The target was the exodeoxyribonuclease 7 small subunit from Phycisphaerae, or possibly one domain of it.

Target sequence: MAKALPDPEELTYEEALEALEAIVQRAESGELPLEEAMAEHARGEALLKRCRALMDGAETQLRSFDQSATDASDEDSA

Starting minibinder sequence: SMLEMLRKNLATVKADVKAYERMMASLERAIAAGNNEGLPKALLSGVSDNYDYGVELKAKLEAKVKELEAEAAQ

Structure prediction before any mutation:
């Protein structure tokens, strides 16, 4: 308990996904005491949020491209 | 280029979906085995939500990439 884990927001996309998968593997193994499992759950929730935010950014970019492509296509056609 | 950016995003989302599939399978096994009782169920809910979102986003990205590739090939 002496070491601080990196904040999920400081992780790259790949690092956040790897960290989440590591928590999942530890949960599957059944080797976590209850207290550690509770801490890992809190971290897992934060990592899920981080991963979701990154996907949300990709979706927003898609909406922007779709609207931009539609607008540009309409302008070129007109 | 927009197509290159969309292809990058698609590749990323594809990898995410595969990772979520692995995680859901792992958590379902943990639940079936009774390991760490509440933790796998709680995580499965969140992972499943992200998986569902990723699958829908993947489909949208694939459709858009297909449209742009068809236009570029004309």
């Amino acid at each position: 308990m002496a070491k601080a884990l990196p904040d999920p927001e400081e992780l790259t996309y790949e690092e956040a996904l790897e960290a989440l998968e590591a928590i999942v593997q530890r949960a599957e193994s059944g080797e976590l005491p209850l207290e550690e499992a509770m801490a890992e759950h809190a971290r897992g929730e934060a990592l899920l949020k981080r991963c979701r935010a990154l996907m949300d950014g990709a979706e927003t970019q898609l909406r922007s491209f779709d609207q931009s492509a539609t607008d540009a296509s309409d302008e070129d056609s007109a | 280029s927009m197509l290159e950016m969309l292809r990058k995003n698609l590749a990323t989302v594809k990898a995410d979906v595969k990772a979520y599939e692995r995680m859901m399978a792992s958590l379902e096994r943990a639940i079936a085995a009774g390991n760490n009782e509440g933790l796998p169920k709680a995580l499965l809910s969140g992972v499943s939500d992200n998986y569902d979102y990723g699958v829908e986003l993947k489909a949208k990205l694939e459709a858009k990439v297909k449209e742009l590739e068809a236009e570029a090939a004309q």

All structures and binding changes described here were predicted by a computational model, and none was observed experimentally.

The first candidate carried A19→D and Y20→W in the binder's first helix and Y53→H in its second. A19 had rested on target L17, Y20 on target L17 and M55, and Y53 on target R52, M55 and D56. It underperformed the starting design in silico. W20 reached target L20, L48 and C51 but left M55, H53 kept a hydrogen bond to target D56, and D19 only grazed target L17. A carboxylate beside that leucine may have been unfavorable, although no change was tested alone.

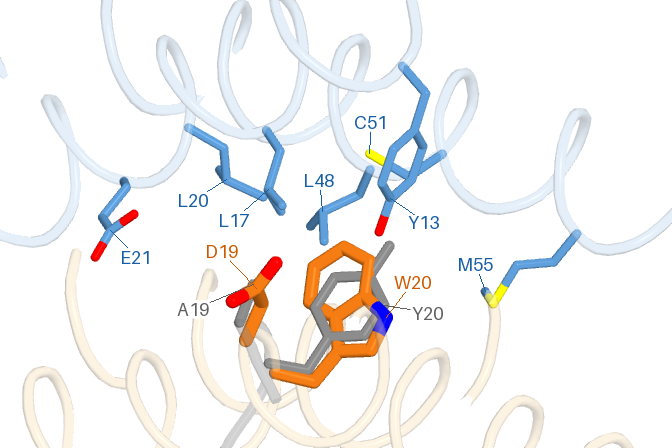
Y20→W and A19→D near target L17, L20, C51 and M55, with old side chains in gray, new ones in orange and target residues in blue. In every panel, a dashed line is a polar contact in that particular model; the text counts only contacts that most of the models share.

The starting sequence remained the working design and next received L27→V in helix 1 and G46→L in helix 2. L27 had lain against target V24, while G46 scarcely met target L48. The pair was predicted to diminish binding. V27 still touched target V24, and L46 reached target E45 and L48, but binder L43 lost target H41 and binder K60 lost target L62. The added bulk may have shifted how helix 2 sat.

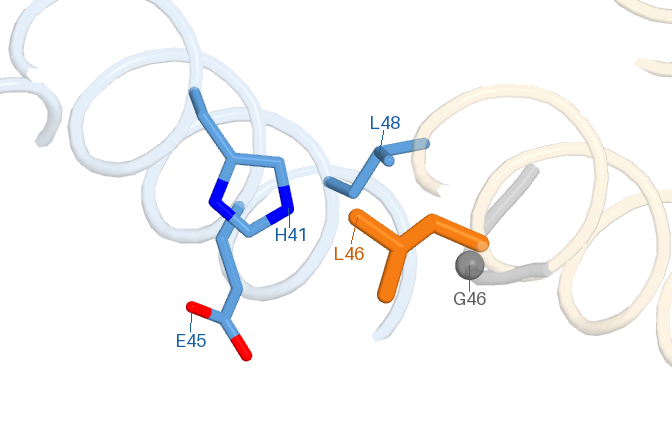
G46→L with target H41, E45 and L48.

S26→A removed a helix 1 hydroxyl that had hydrogen-bonded to target E28, and G54→A altered a helix 2 position at the fringe of target M55. Predicted binding was essentially unchanged, and neither was kept. A26 leaned on target E28 and A54 remained marginal, suggesting that the serine's hydrogen bond was dispensable.

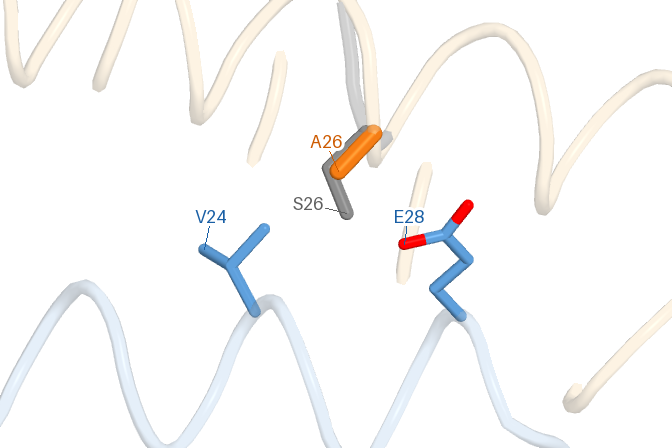
S26→A beside target V24 and E28.

Two helix 1 changes followed, L6→E and M23→K. L6 had packed against target L62 and F65, and M23 against target L17, L20, E21 and V24. This candidate was expected to reduce affinity. E6 retained only a glancing contact with target F65, while K23 formed a salt bridge with target E21 but no longer reached L17. The new ion pair probably could not repay the cost of putting charges into two largely nonpolar patches.

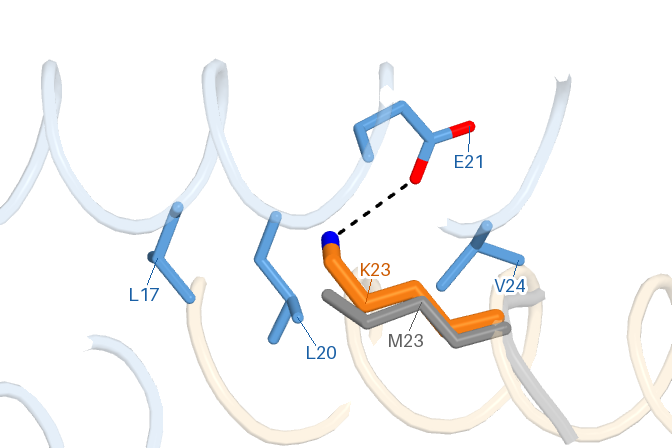
M23→K among target L17, L20, E21 and V24.

S26→Y, L27→E and R29→Y were combined late in helix 1, where S26 had hydrogen-bonded to target E28, L27 had touched target V24, and R29 had paired with the charge of target E28. The result was a predicted loss. Y26 spread over target E21, V24, Q25 and E28, but E27 found no stable partner and Y29 could not replace the salt bridge. Binder loop residues N35 and N36 also lost their hydrogen bonds to the target backbone. These losses plausibly outweighed the broader reach of Y26.

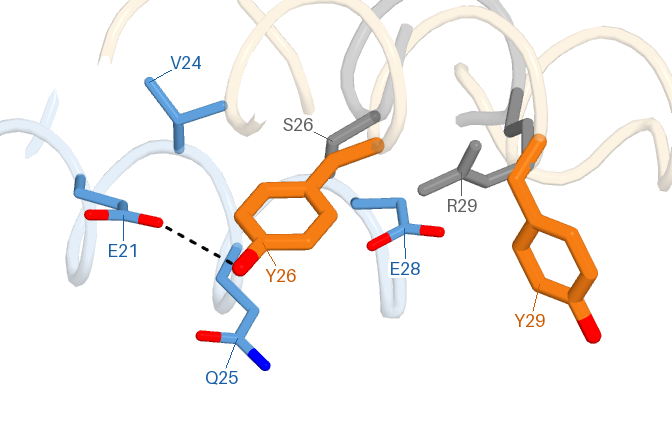
S26→Y and R29→Y near target E21, V24, Q25 and E28.

The next candidate made three helix 1 changes, M5→N, A15→M and S26→D. M5 had sat on target F65, A15 had no lasting target contact, and S26 was the hydrogen-bond partner of target E28. It performed on a par with the working design in silico and was set aside. N5 merely brushed target Q61, M15 stayed off the target, and D26 brought a like charge close to target E28. Tolerance of that repulsion suggested a forgiving, perhaps solvent-exposed, site.

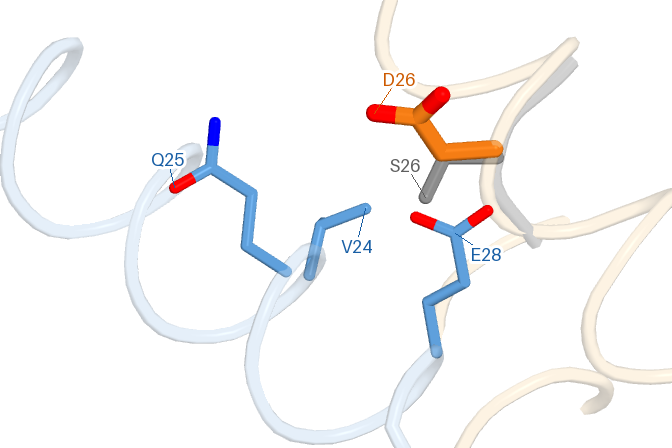
S26→D with target V24, Q25 and E28.

S26→K was paired with L61→P, replacing the serine bonded to target E28 and a helix 2 leucine that had contacted target L62. A large loss was predicted. The model could not place this binder reliably, so new contacts could not be assigned. Proline lacks the backbone NH needed within a helix, making it the likelier cause given the substitutions already tolerated at position 26.

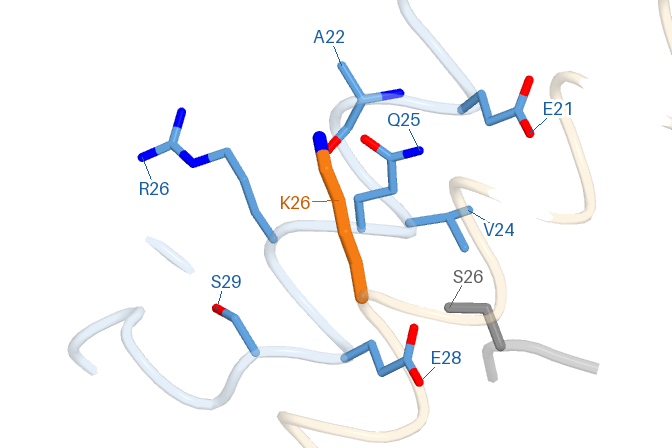
S26→K near target E21, V24, Q25 and E28, with the candidate laid onto the working design's pose.

N35→F changed the binder's loop and L57→K its second helix. N35 had hydrogen-bonded to the backbone of target E28 and touched target G30, while L57 had covered target M55 and E59. Together they were expected to reduce affinity sharply. F35 lay against target A27 and G30 without the hydrogen bond, and K57 kept target E59 but abandoned M55. Losing either the polar anchor in the loop or the hydrophobic cover on the methionine could have been responsible.

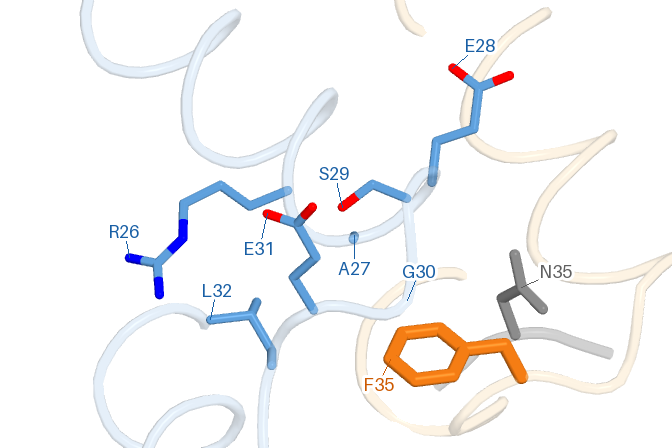
N35→F beside target A27, E28, S29 and G30.

Another candidate combined S26→Q, at the helix 1 contact with target E28, and L61→M, at the helix 2 contact with target L62. It was predicted to leave binding about the same and was not adopted. Q26 preserved the hydrogen bond and also touched target V24, whereas M61 drew back from target L62. A helix-compatible residue thus seemed acceptable at position 61 even with little contact.

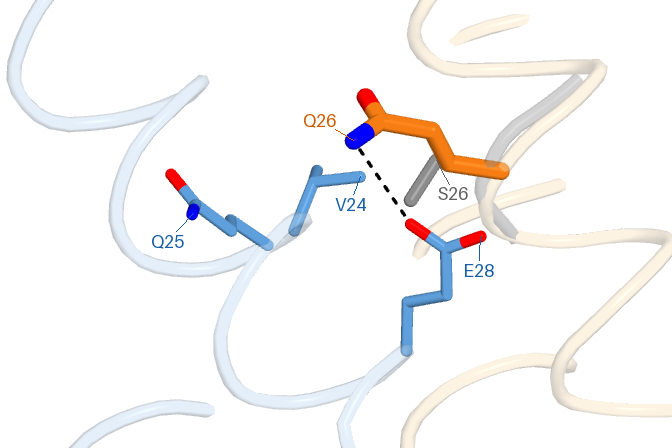
S26→Q with target V24, Q25 and E28.

M23→K was then combined with L27→N. Both original helix 1 residues had packed against target V24, with M23 also reaching target L17, L20 and E21. This candidate underperformed severely in silico, and no dependable binding arrangement emerged. Making both side chains polar probably deprived the nonpolar face around target L20 and V24 of its partners.

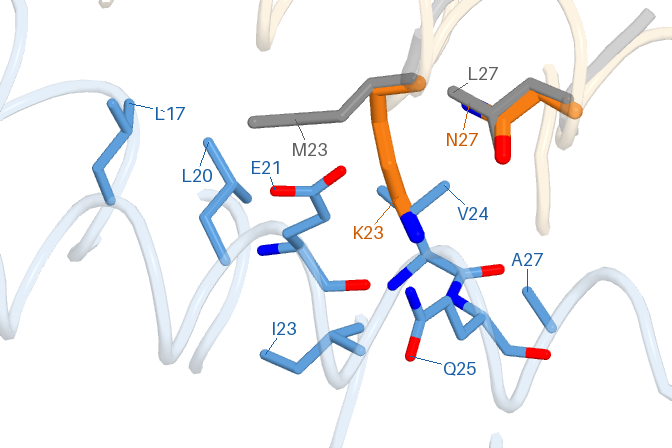
M23→K and L27→N near target L17, L20, E21 and V24, with the candidate superposed on the working design's pose.

R29→M, N35→D and N50→R altered helix 1, the loop and helix 2, respectively. R29 had formed a salt bridge with target E28, and N35 had bonded to that residue's backbone. N50 had bonded to the backbone of target L48 while touching R52 and M55. The set was predicted to diminish binding greatly, and the complex could not be modelled with confidence. Methionine cannot form a salt bridge, aspartate cannot donate a hydrogen bond as asparagine does, and R50 might have repelled target R52, but these possibilities could not be separated.

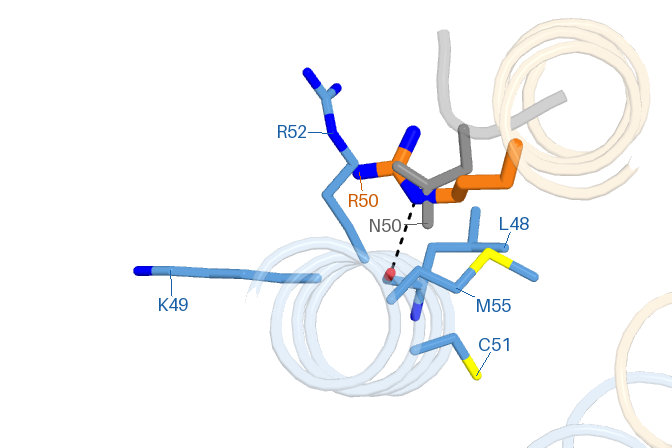
N50→R with target L48, K49, C51, R52 and M55.

M5→I, T12→S and D16→L all fell in helix 1. M5 had contacted target F65, and both T12 and D16 had contacted target Y13, the aspartate through a hydrogen bond. No appreciable change in affinity was expected, so the working design stood. I5 and S12 kept the same partners, while L16 turned to target L17 and M55. Binder Y20 and M23 both lost target L17, so hydrophobic contact may have been redistributed more than increased.

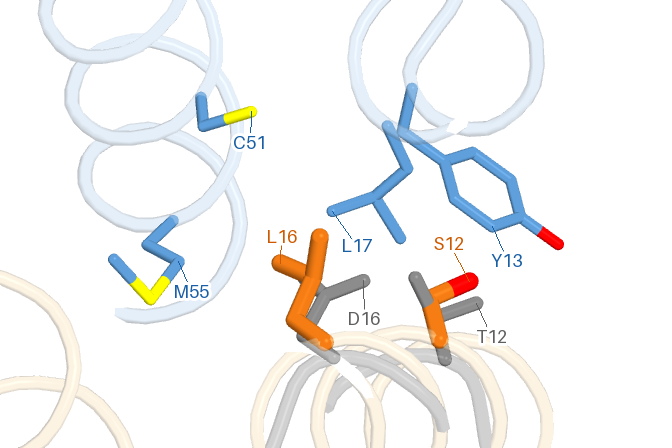
D16→L and T12→S near target Y13, L17, C51 and M55.

M2→F changed a residue at the start of helix 1 that had touched target F65, and L39→K a helix 2 residue nestled against target A27, A37 and H41. The candidate matched the working design in silico and was not retained. F2 stayed on target F65, but K39 only skimmed target M38 and H41. The contacts did not explain why giving up the leucine's packing cost so little.

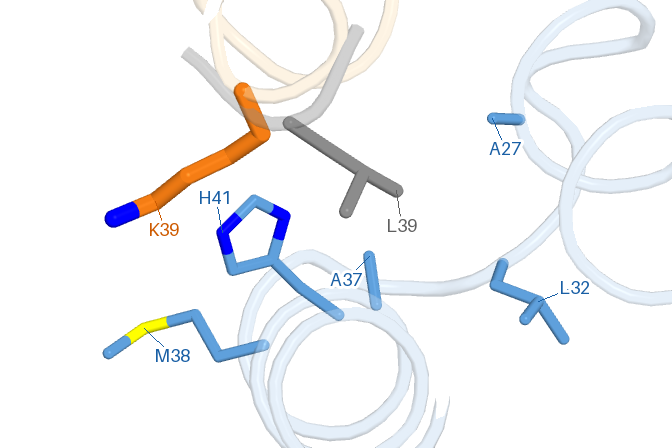
L39→K with target A27, L32, A37, M38 and H41.

M2→K and D16→F were introduced together in helix 1, where M2 had lain on target F65 and D16 had hydrogen-bonded to target Y13. They were predicted to boost binding, and this candidate became the working design. K2 still touched target F65. F16 gave up the hydrogen bond but packed against target Y13, L17, C51, L54 and M55, while binder Y20 and M23 withdrew from L17. An aromatic ring plausibly suited this hydrophobic patch better than a carboxylate, although a contribution from K2 could not be excluded.

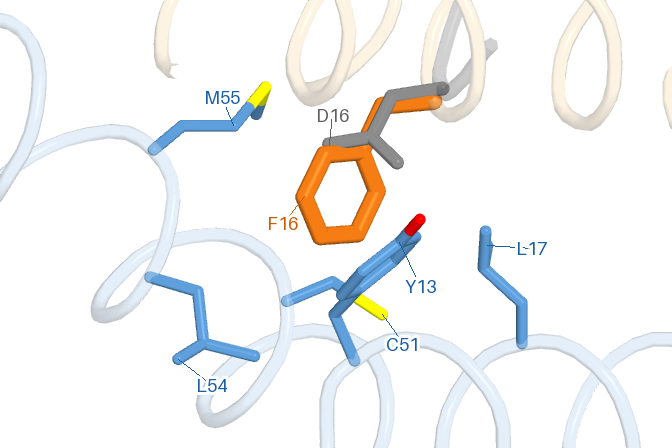
D16→F among target Y13, L17, C51, L54 and M55.

The same positions were revisited with K2→M and F16→Q, replacing the lysine on target F65 and the ring in the patch around target L17 and M55. Predicted binding was comparable, and K2 and F16 were kept. M2 touched target F65, Q16 touched target L17 and M55, and binder Y20 regained L17 but lost M55. Since glutamine served about as well, removing the charge at position 16 may have mattered as much as adding a ring. The earlier candidate with L16 had shown no gain, however, leaving that explanation tentative.

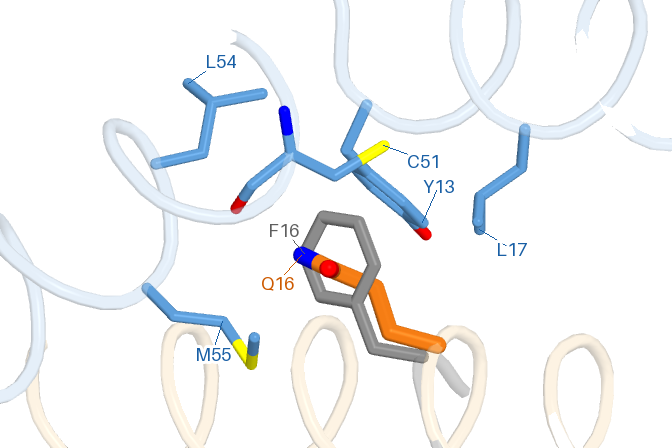
F16→Q with target Y13, L17, C51, L54 and M55.

M5→Q and T12→I in helix 1 were joined by P40→T in helix 2. In the working design, M5 had rested on target Q61, T12 on target Y13, and P40 had hardly reached target A27. The combination was expected to enhance affinity, and all three changes were carried forward. Q5 hydrogen-bonded to target Q61 and touched F65, I12 remained on target Y13, and T40 settled against target A27. Binder N36 also gained a bond to the backbone of target A27 and contact with L32. Replacing the proline may have let the neighboring loop fit more closely, but no single change could be credited.

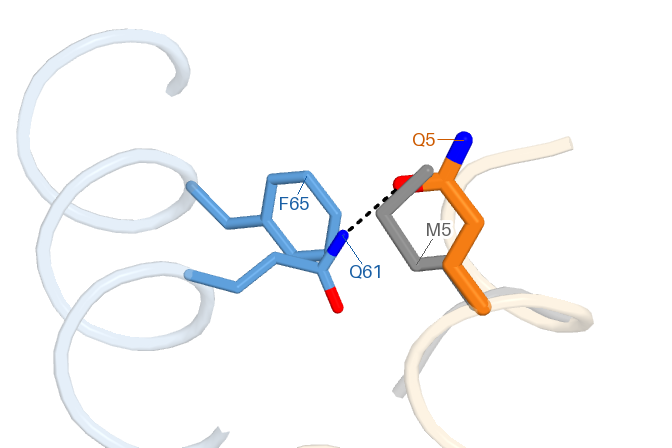
M5→Q beside target Q61 and F65.

L27→F and A30→V changed helix 1 residues that had touched target V24 and E28, respectively. They were accompanied by N50→D in helix 2, where the asparagine had hydrogen-bonded to target R52 and the backbone of L48 and packed against M55. The outcome was a large predicted loss. F27 stayed on target V24, and V30 reached target A27 and E28, while binder L39 and T40 lost A27 and binder N35 lost its backbone bond. D50 formed a salt bridge with target R52 but left L48 and M55. Crowding near the loop, loss of the asparagine's hydrogen-bond donor, or both may have outweighed the ion pair.

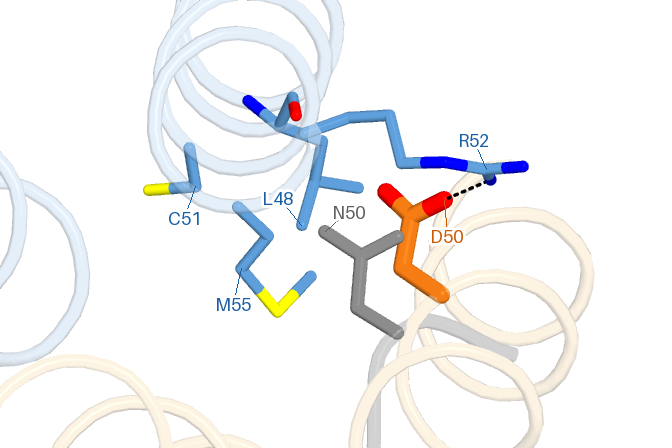
N50→D with target L48, C51, R52 and M55.

G46→A and A63→R both lay in helix 2, where G46 had only skirted target L48 and A63 had no persistent target partner. The candidate underperformed the working design in silico. Neither new side chain added a firm contact, while binder A42 lost target H41, binder N50 lost its bond to target L48, and binder Y53 packed less against target D56. A small displacement of the helix was possible, but its cause was not evident.

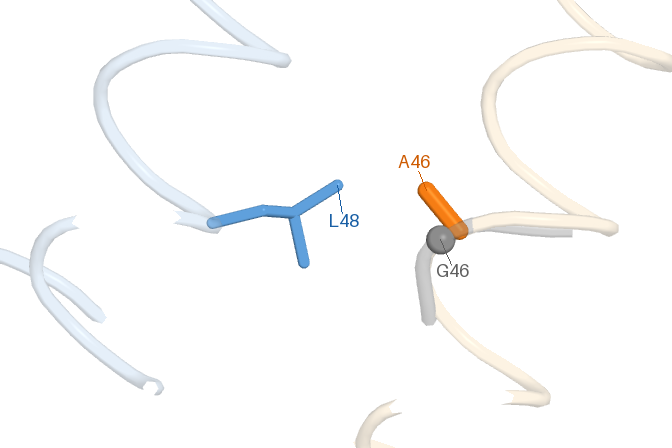
G46→A next to target L48.

G46→A was also tested with Y20→F, combining the helix 2 site near target L48 with a helix 1 tyrosine that had packed on target M55. Affinity was expected to stay about level, and the changes were not adopted. F20 touched target L48, C51 and M55, while A46 remained peripheral. The tyrosine hydroxyl appeared unnecessary, and alanine at position 46 was evidently tolerable in this setting.

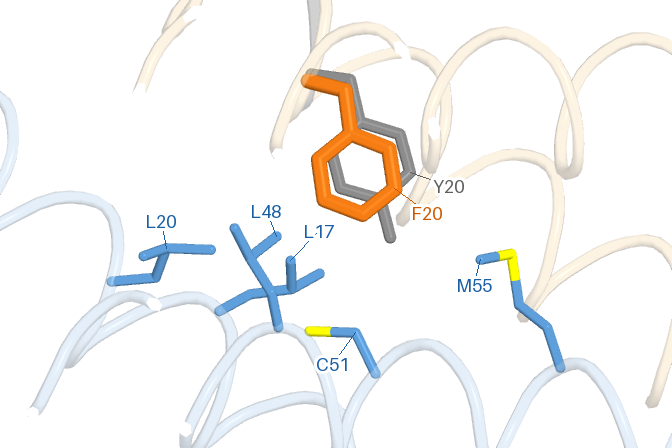
Y20→F among target L17, L20, L48, C51 and M55.

The best design overall carried M2→K, M5→Q, T12→I, D16→F and P40→T. It outperformed the starting design in silico, and its interface was modelled with confidence.

Final sequence: SKLEQLRKNLAIVKAFVKAYERMMASLERAIAAGNNEGLTKALLSGVSDNYDYGVELKAKLEAKVKELEAEAAQ

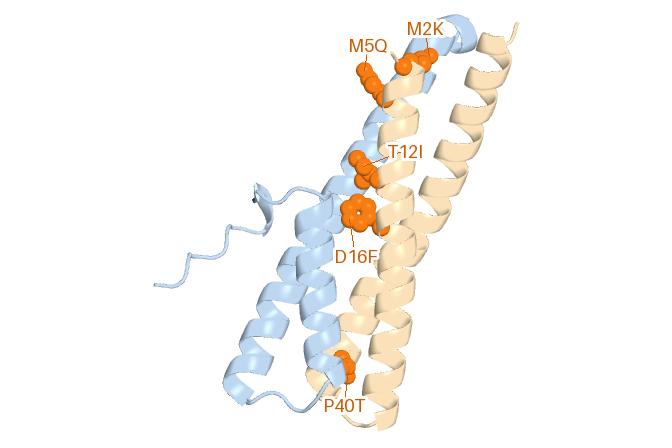
The whole final complex, with the target in pale blue, the binder in pale orange and side chains that differ from the start as orange spheres.

For this target, the predictions favored a nonpolar binder face with well-placed polar anchors. The patch formed by target Y13, L17, C51, L54 and M55 suited an uncharged residue at binder position 16, such as phenylalanine or glutamine, supported by I12, A19 and a tyrosine or phenylalanine at 20. Binder M23 and L27 covered target L20 and V24, L57 covered target M55, and L6 met target F65. Every candidate that altered these four binder residues lost predicted affinity, though always alongside another change.

The favored polar contacts were binder N35 and N36 with the target backbone from A27 to L32, N50 with the backbone of target L48, and R29 with target E28. Binder Q5 against target Q61 and T40 against target A27 belonged to a combination with a predicted gain. Binder positions 2, 5 and 26 accepted varied side chains. The predictions argued against charges in the main nonpolar patches (K39 being a tolerated exception), proline late in helix 2, extra bulk at position 46, and trading a backbone-bonding asparagine for a charged or aromatic residue.